# A nanobody against a bacterial four-helix bundle, swap by swap

Let's begin with a 125-residue nanobody that had no dependable resting place on its target, a four-helix bundle protein from bacteria. Every structure and binding effect here was inferred by computation, and none was measured.

The target sequence: MDADEFKNRTRTFAIRVIRLVEALPKNQTAKVIGNQLLRCGTSVGANYRASCRAKSPADFIAKMAIVEEECDESIYWMELIAEAGLMNEKRLTDLKNEANEILSMVVASIKTARSRK

The starting nanobody: QVQLQESGGGLVQAGGSLRLSCTTSGFTVIFYDMSWFRQAPGEEREFVGAIDGLSDTTDYADSVEGRFTISRDNAKNTFYLQMNSLKTEDTAVYYCARVKMTKDLRATVSDADVWGQGTQVTVSS

Backbone model:
């Protein structure tokens, strides 16, 4: 998967997170958890774009580590949303699977970059 | 331009089957839920079933559960309503709709922001 394809994939993920957060109930718990998911889910693509402009291999690895962190955090907030009954778990399954696939690709990219020194 | 176009309606004998299609354009379908509604003469539009934009999960009105199946073909930007074991009370104009997401999949008429033109299904005894 090339950089342009991954930029598009992470942007689509961000839009899906936005739609999910907009569908949450209007209560304080949903607002707090939804804001956390919104921040990290949209930051995955933003930080990936930043890694594409990295000044060095070390800079790339550092920026991709942020992408990894934001992606993993997105999964955590989606899990809490289901467990707290804020959204039906079935509605979250595909987005969680996509987050896990993105996470796997980011981890693999970091591993490759580290092996090149 | 967002557009929905139903097709596949017609006359069918009770106990028969029919498959409706809803072709979409002008939007990315995975960002929305898609629903089928129907309207019999002199009645309000009623929910028939929906398919989740975030997963392949479906939900159906009690009156059609077990007889109707919704599916999609993303390569063709098309949603389907497979109607089996048709009854005369299934006679209606069938509409596909793009709906806003809520925590549950079941939709109301007010949840729909784009409608197709409708296709007539007539079930004879």
């Amino acid at each position: 998967m090339d950089a342009d394809e991954f930029k598009n994939r992470t942007r689509t993920f961000a839009i899906r997170v936005i739609r999910l957060v907009e569908a949450l109930p209007k209560n304080q718990t949903a607002k707090v958890i939804g804001n956390q998911l919104l921040r990290c889910g949209t930051s995955v693509g933003a930080n990936y774009r930043a890694s594409c402009r990295a000044k060095s291999p070390a800079d790339f690895i550092a920026k991709m580590a942020i992408v990894e962190e934001e992606c993993d955090e997105s999964i955590y907030w989606m899990e809490l949303i289901a467990e707290a009954g804020l959204m039906n778990e079935k509605r979250l399954t595909d987005l969680k699977n996509e987050a896990n696939e993105i996470l796997s690709m980011v981890v693999a990219s970091i591993k490759t970059a580290r092996s090149r020194k | 331009q967002v557009q929905l176009q139903e097709s596949g309606g017609g006359l069918v004998q009770a106990g028969g089957s029919l498959r409706l299609s809803c072709t979409t354009s002008g939007f990315t379908v995975i960002f929305y839920d898609m629903s089928w509604f129907r309207q019999a003469p002199g009645e309000e539009r009623e929910f028939v079933g929906a398919i989740d934009g975030l997963s392949d999960t479906t939900d159906y009105a009690d009156s059609v559960e077990g007889r109707f199946t919704i599916s999609r073909d993303n390569a063709k930007n098309t949603f389907y309503l497979q109607m089996n074991s048709l009854k005369t009370e299934d006679t209606a104009v069938y509409y596909c709709a793009r709906v806003k997401m809520t925590k549950d999949l079941r939709a109301t008429v007010s949840d729909a922001d784009v409608w197709g033109q409708g296709t007539q299904v007539t079930v004879s005894s």

Numbering runs sequentially along each chain, with no antibody scheme. Every swap was in the binder, and each mutant was compared with the parent sequence, meaning the best design up to that point.

## 1. M101→P and R106→P

With M101→P and R106→P in CDR3, predicted affinity fell. Neither version settled on the target, so we had no contacts to compare. Proline restricts the backbone, and either swap may have distorted the loop.

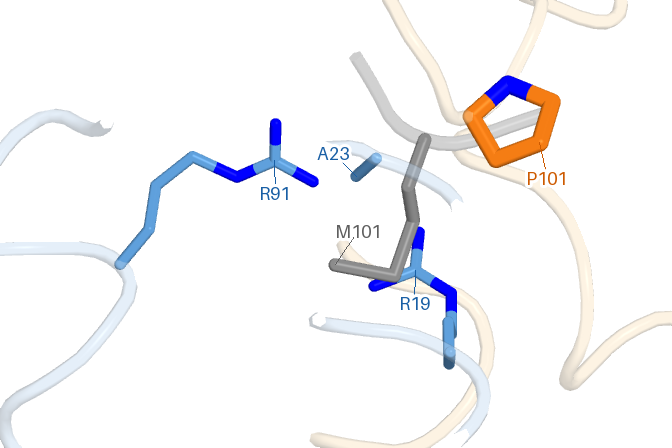
M101→P, with the old side chain in gray, the new one in orange, and target R19, A23 and R91 in blue. Here and below, any dashes link polar atoms that lie close in one sampled model; the discussion ignores those that don't recur across predictions.

## 2. S55→N

S55→N appeared to impair modelled binding. A small hydroxyl side chain in CDR2 became a larger amide, but without a reliable placement, the cause stayed unclear.

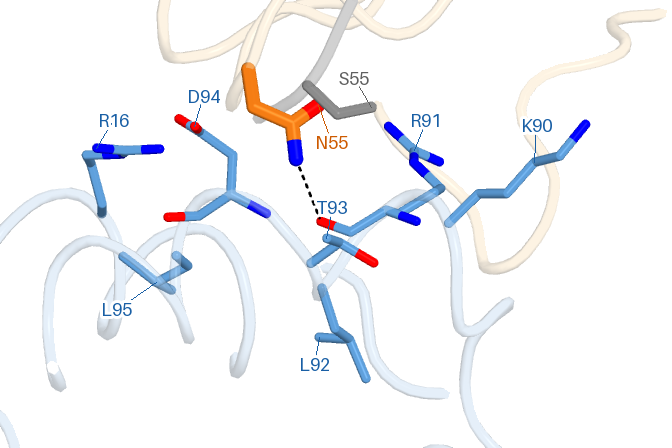
S55→N with target residues including R16, R91 and D94.

## 3. D33→E and L105→I

In silico, the affinity of the D33→E, L105→I mutant declined relative to the parent sequence. One swap lengthened an acid in CDR1, and the other moved a branch point in CDR3. Both were conservative, and no trustworthy contacts explained the loss.

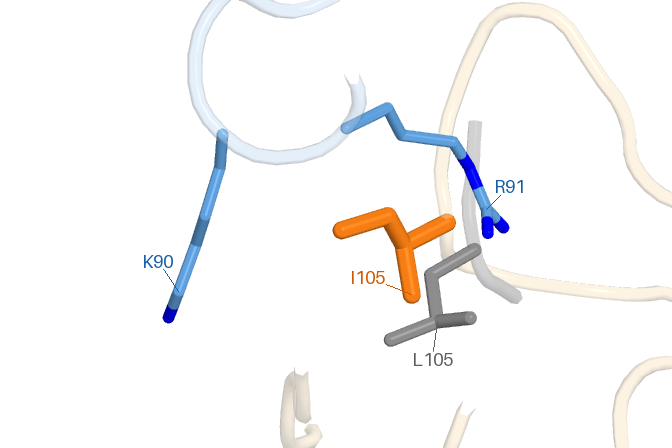
L105→I with target K90 and R91.

## 4. F31→L and L105→R

When the binder carried F31→L and L105→R, its computed affinity dropped. CDR1 lost an aromatic ring while CDR3 gained a positive charge. The binder's position remained uncertain, and we couldn't separate the two effects.

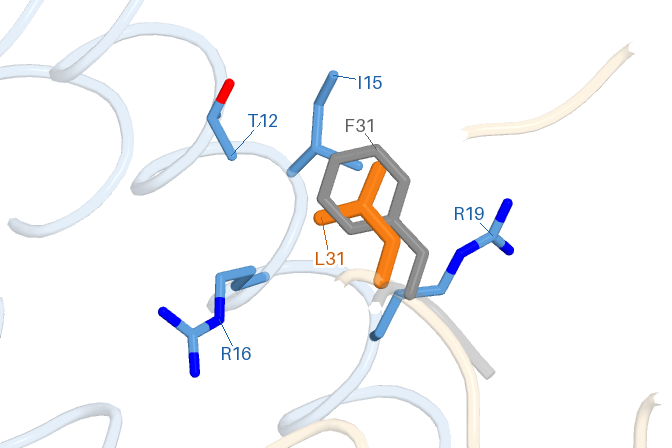
F31→L with target T12, I15, R16 and R19.

## 5. T102→Q

T102→Q appeared to weaken predicted binding. Trading a short, branched side chain for a flexible one might have loosened CDR3, though there was no settled complex to check that against.

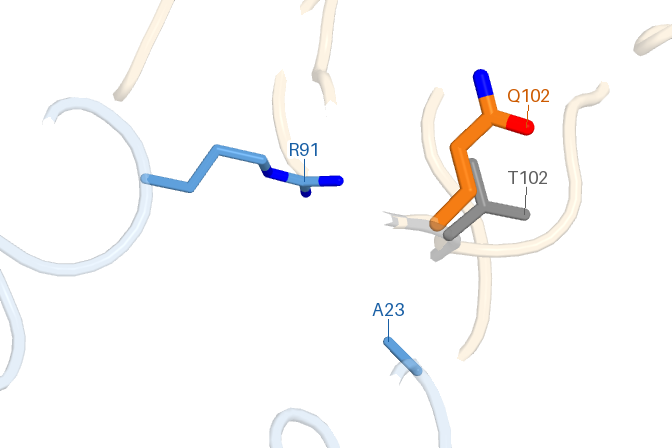
T102→Q with target A23 and R91.

## 6. M101→Q and K103→W

For M101→Q with K103→W, computed affinity came in below that of the parent sequence. One CDR3 position became more polar, and the other exchanged a charge for a bulky ring. Neither design docked convincingly, leaving the reason open.

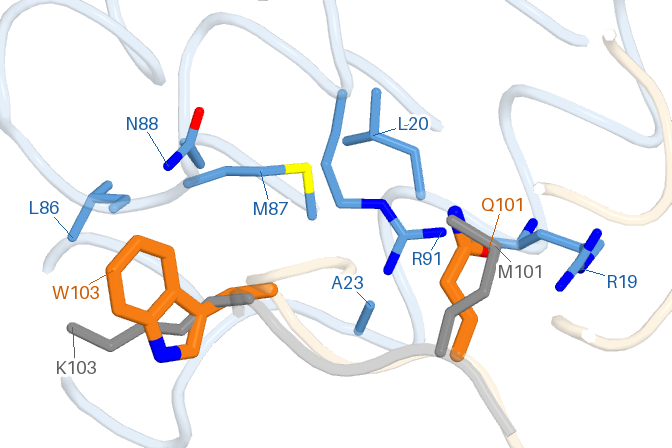
K103→W and M101→Q with target residues including R19, A23, L86 and N88.

## 7. L105→E

Given L105→E alone, the binder was predicted to lose affinity. You might expect an acid to suit a target with so many arginines, but adding this one to CDR3 produced no definite interface.

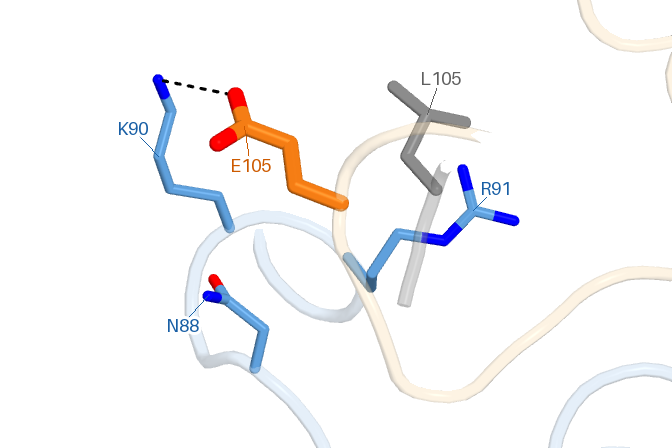
L105→E with target N88, K90 and R91.

## 8. F31→V

F31→V appeared to leave modelled binding about where it was. In a binder still lacking a clear position, this CDR1 ring seemed dispensable. The parent sequence stayed.

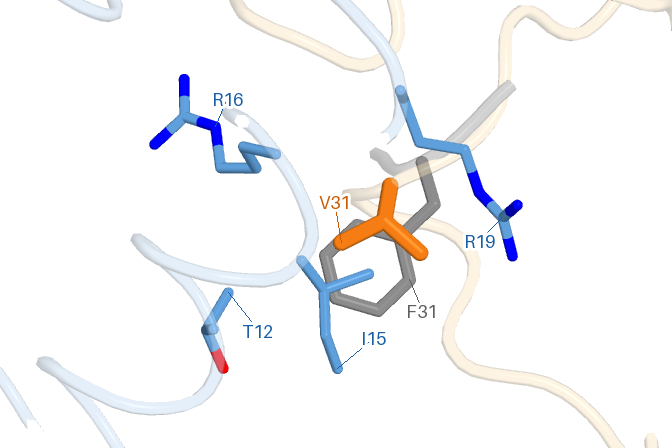
F31→V with target T12, I15, R16 and R19.

## 9. Y32→F

In silico, the Y32→F mutant's affinity was on par with the parent sequence. Removing the hydroxyl from this CDR1 ring left the docking unresolved, and the swap was not kept.

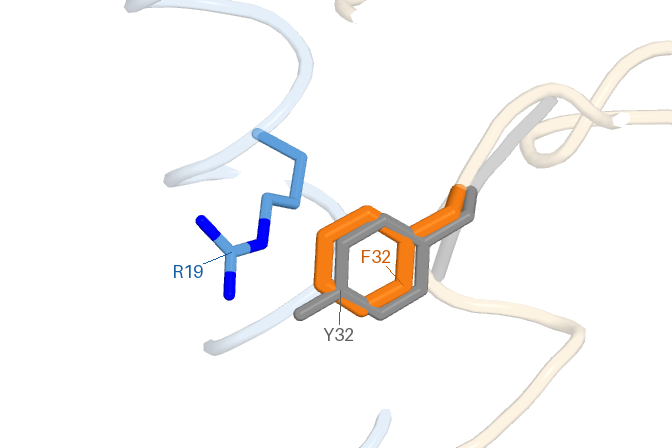
Y32→F with target R19.

## 10. Y32→H

With Y32→H, predicted affinity rose. The binder now took up a definite position, although its H32 only grazed target R19. So light a contact hardly explained the gain. Since phenylalanine had changed little, perhaps a smaller, polar ring fitted better. This mutant became the parent sequence.

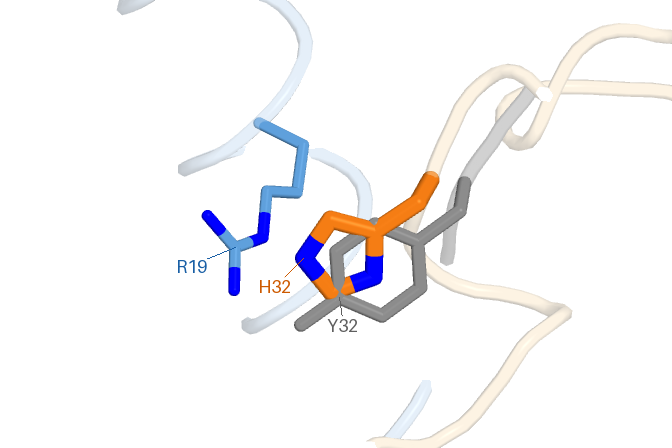
Y32→H with target R19.

## 11. H32→Y and T108→S

H32→Y with T108→S appeared to impair computed binding. The light touch on target R19 went, along with any reliable placement. Binder T108 had made no lasting target contact, so the return to tyrosine was the likelier cause, though it wasn't isolated here. The histidine stayed.

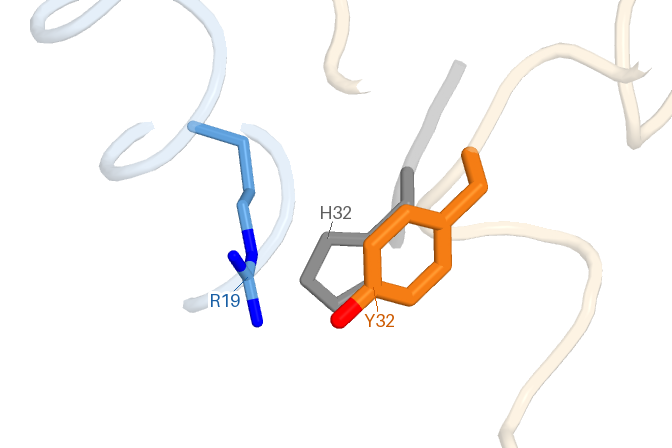
H32→Y with target R19.

## 12. V29→F and V99→T

Modelled affinity for the V29→F, V99→T mutant improved over the parent sequence. Yet neither position, in CDR1 and CDR3 respectively, consistently touched the target before or after.

The contacts changed elsewhere. The backbones of binder I30 and G53 gained hydrogen bonds to target R16, and binder F31 settled against target R19. Meanwhile, binder L54 lost its backbone hydrogen bond to target R16, and binder T57 let go of target K90. One or both swaps may therefore have reshaped the loops. Both were carried forward.

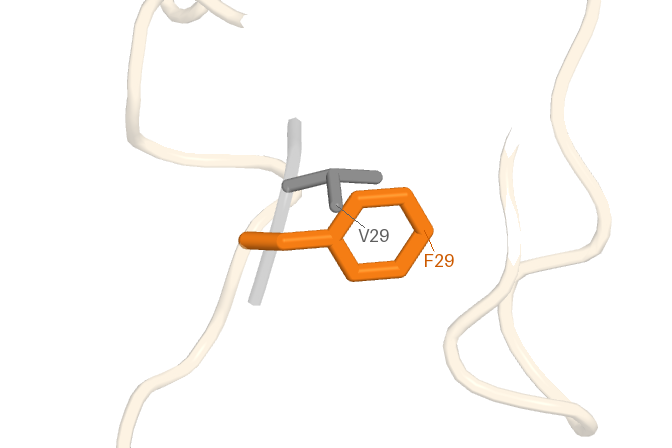
V29→F, with no target residue near enough to draw.

## 13. F31→Y and K103→F

Once the binder carried F31→Y and K103→F, its expected affinity rose. In CDR1, Y31 lay against target T12, I15, R16 and R19, as phenylalanine had, and kept the hydrogen bond from its backbone to R19. It also added a hydrogen bond to T12, something a hydroxyl makes possible.

In CDR3, F103 gave up lysine's hydrogen bond to the backbone of target G85, but its packing spread from target L86 alone to G85, L86, M87 and N88. Its backbone stayed hydrogen-bonded to that of N88. A flat ring plausibly covered this target loop better than a slender, charged chain. Either swap could have driven the gain, and both entered the parent sequence.

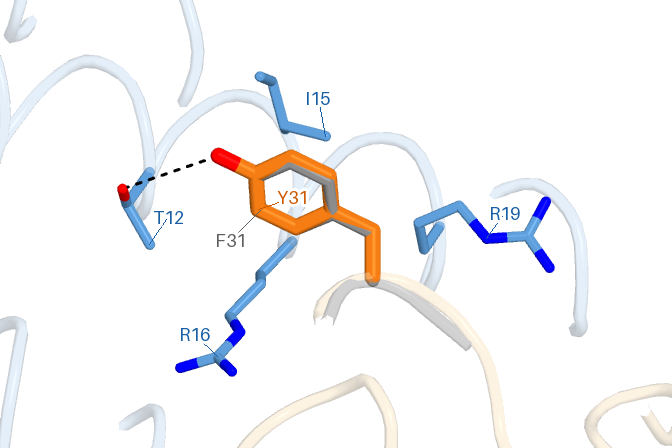
F31→Y with target T12, I15, R16 and R19.

## 14. M101→D

M101→D appeared to damage predicted binding severely. In CDR3, methionine had rested against target R19 and A23, whereas the aspartate mutant found no dependable position. Remember that arginine has a hydrocarbon stem as well as a charged tip. This patch probably called for nonpolar contact, which a short acid couldn't supply.

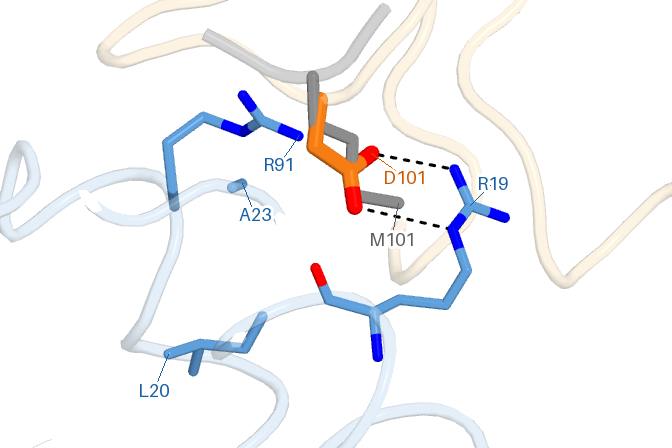
M101→D with target R19, L20, A23 and R91.

## 15. Y31→N

In silico, the Y31→N mutant's affinity fell far below that of the parent sequence. Where tyrosine had spanned target T12, I15, R16 and R19, asparagine merely brushed R19. Binder I30 and G53 lost their backbone hydrogen bonds to target R16, and binder H32 lost its side-chain bond to target R19.

CDR1 regrouped around that same R19, with backbone hydrogen bonds from I30 and H32 and a salt bridge from D33. Those apparently couldn't replace the ring's broad contact with the helix.

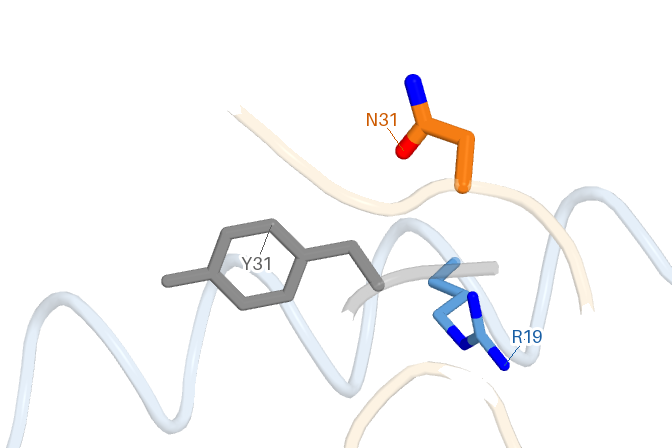
Y31→N with target R19, the old binder laid onto the new pose.

## 16. L54→E

With L54→E in CDR2, computed affinity went down. Leucine had nestled against target R16, R19 and L20, while glutamate only skimmed target N8 and T12. The binder shifted, its I30 losing the hydrogen bond to target R16 and its Y31 losing hold of target T12. Again, nonpolar packing seemed to matter more than offering arginine an opposite charge.

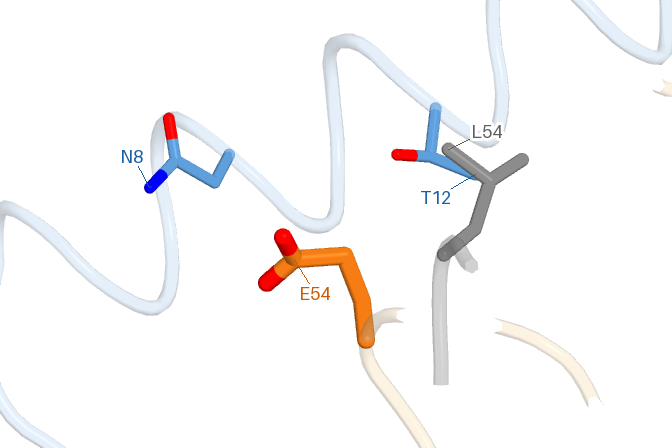
L54→E with target N8 and T12, the old binder laid onto the new pose.

## 17. D33→W and L105→Q

D33→W with L105→Q appeared to weaken modelled binding greatly. Binder D33 had formed a salt bridge with target R91, which binder L105 only just reached, and the mutant no longer docked reliably. Replacing that acid with a bulky ring was the likelier cause, though the paired swaps left this unproven.

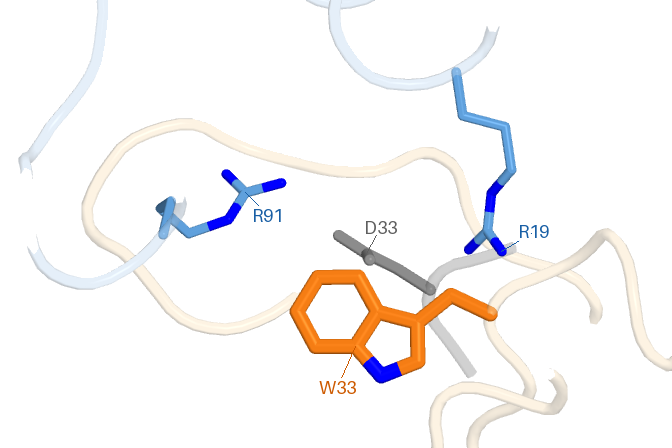
D33→W with target R19 and R91.

## What this target wants from a binder

The best design overall was mutant 13, carrying V29→F, F31→Y, Y32→H, V99→T and K103→F. It was predicted to bind far better than the start, with a confidently modelled interface.

Its sequence: QVQLQESGGGLVQAGGSLRLSCTTSGFTFIYHDMSWFRQAPGEEREFVGAIDGLSDTTDYADSVEGRFTISRDNAKNTFYLQMNSLKTEDTAVYYCARTKMTFDLRATVSDADVWGQGTQVTVSS

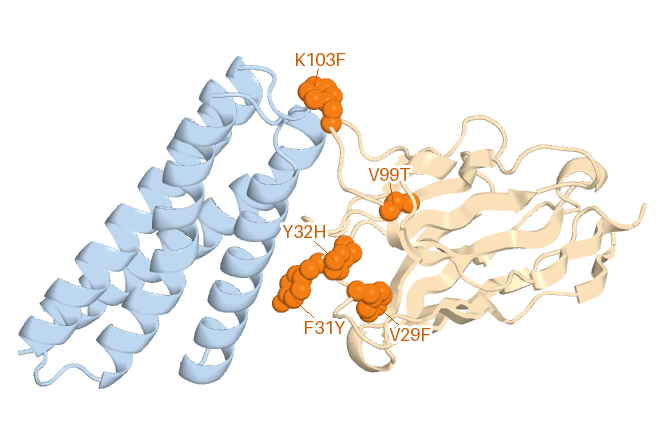
The whole final complex, with the target in pale blue, the binder in pale orange, and side chains that differ from the start as orange spheres.

So what did the predictions favor? Along the target helix from T12 to A23, they favored broad packing: tyrosine at binder position 31 and nonpolar side chains at 54 and 101. Hydrogen bonds accompanied these, from binder H32 to target R19 and from the backbones of binder I30 and G53 to target R16. The binder's framework R72 also lay near that R16, a possible repulsion that went untested.

At the target loop from G85 to N88, the favored design offered phenylalanine at 103, backbone pairing, and a hydrogen bond from binder D104 to target N88. The next helix took mostly polar partners. Binder D33 and D52 formed salt bridges with target R91, which also hydrogen-bonded to the backbone of binder T102, while binder S55 and T57 met target D94.

The predictions argued against acids at binder positions 54 and 101, a small amide at 31, a return to tyrosine at 32 and, less certainly, bulk in place of the acid at 33. Above all, they favored treating the target's arginines individually, with acids for R91, and packing and hydrogen bonds for R16 and R19.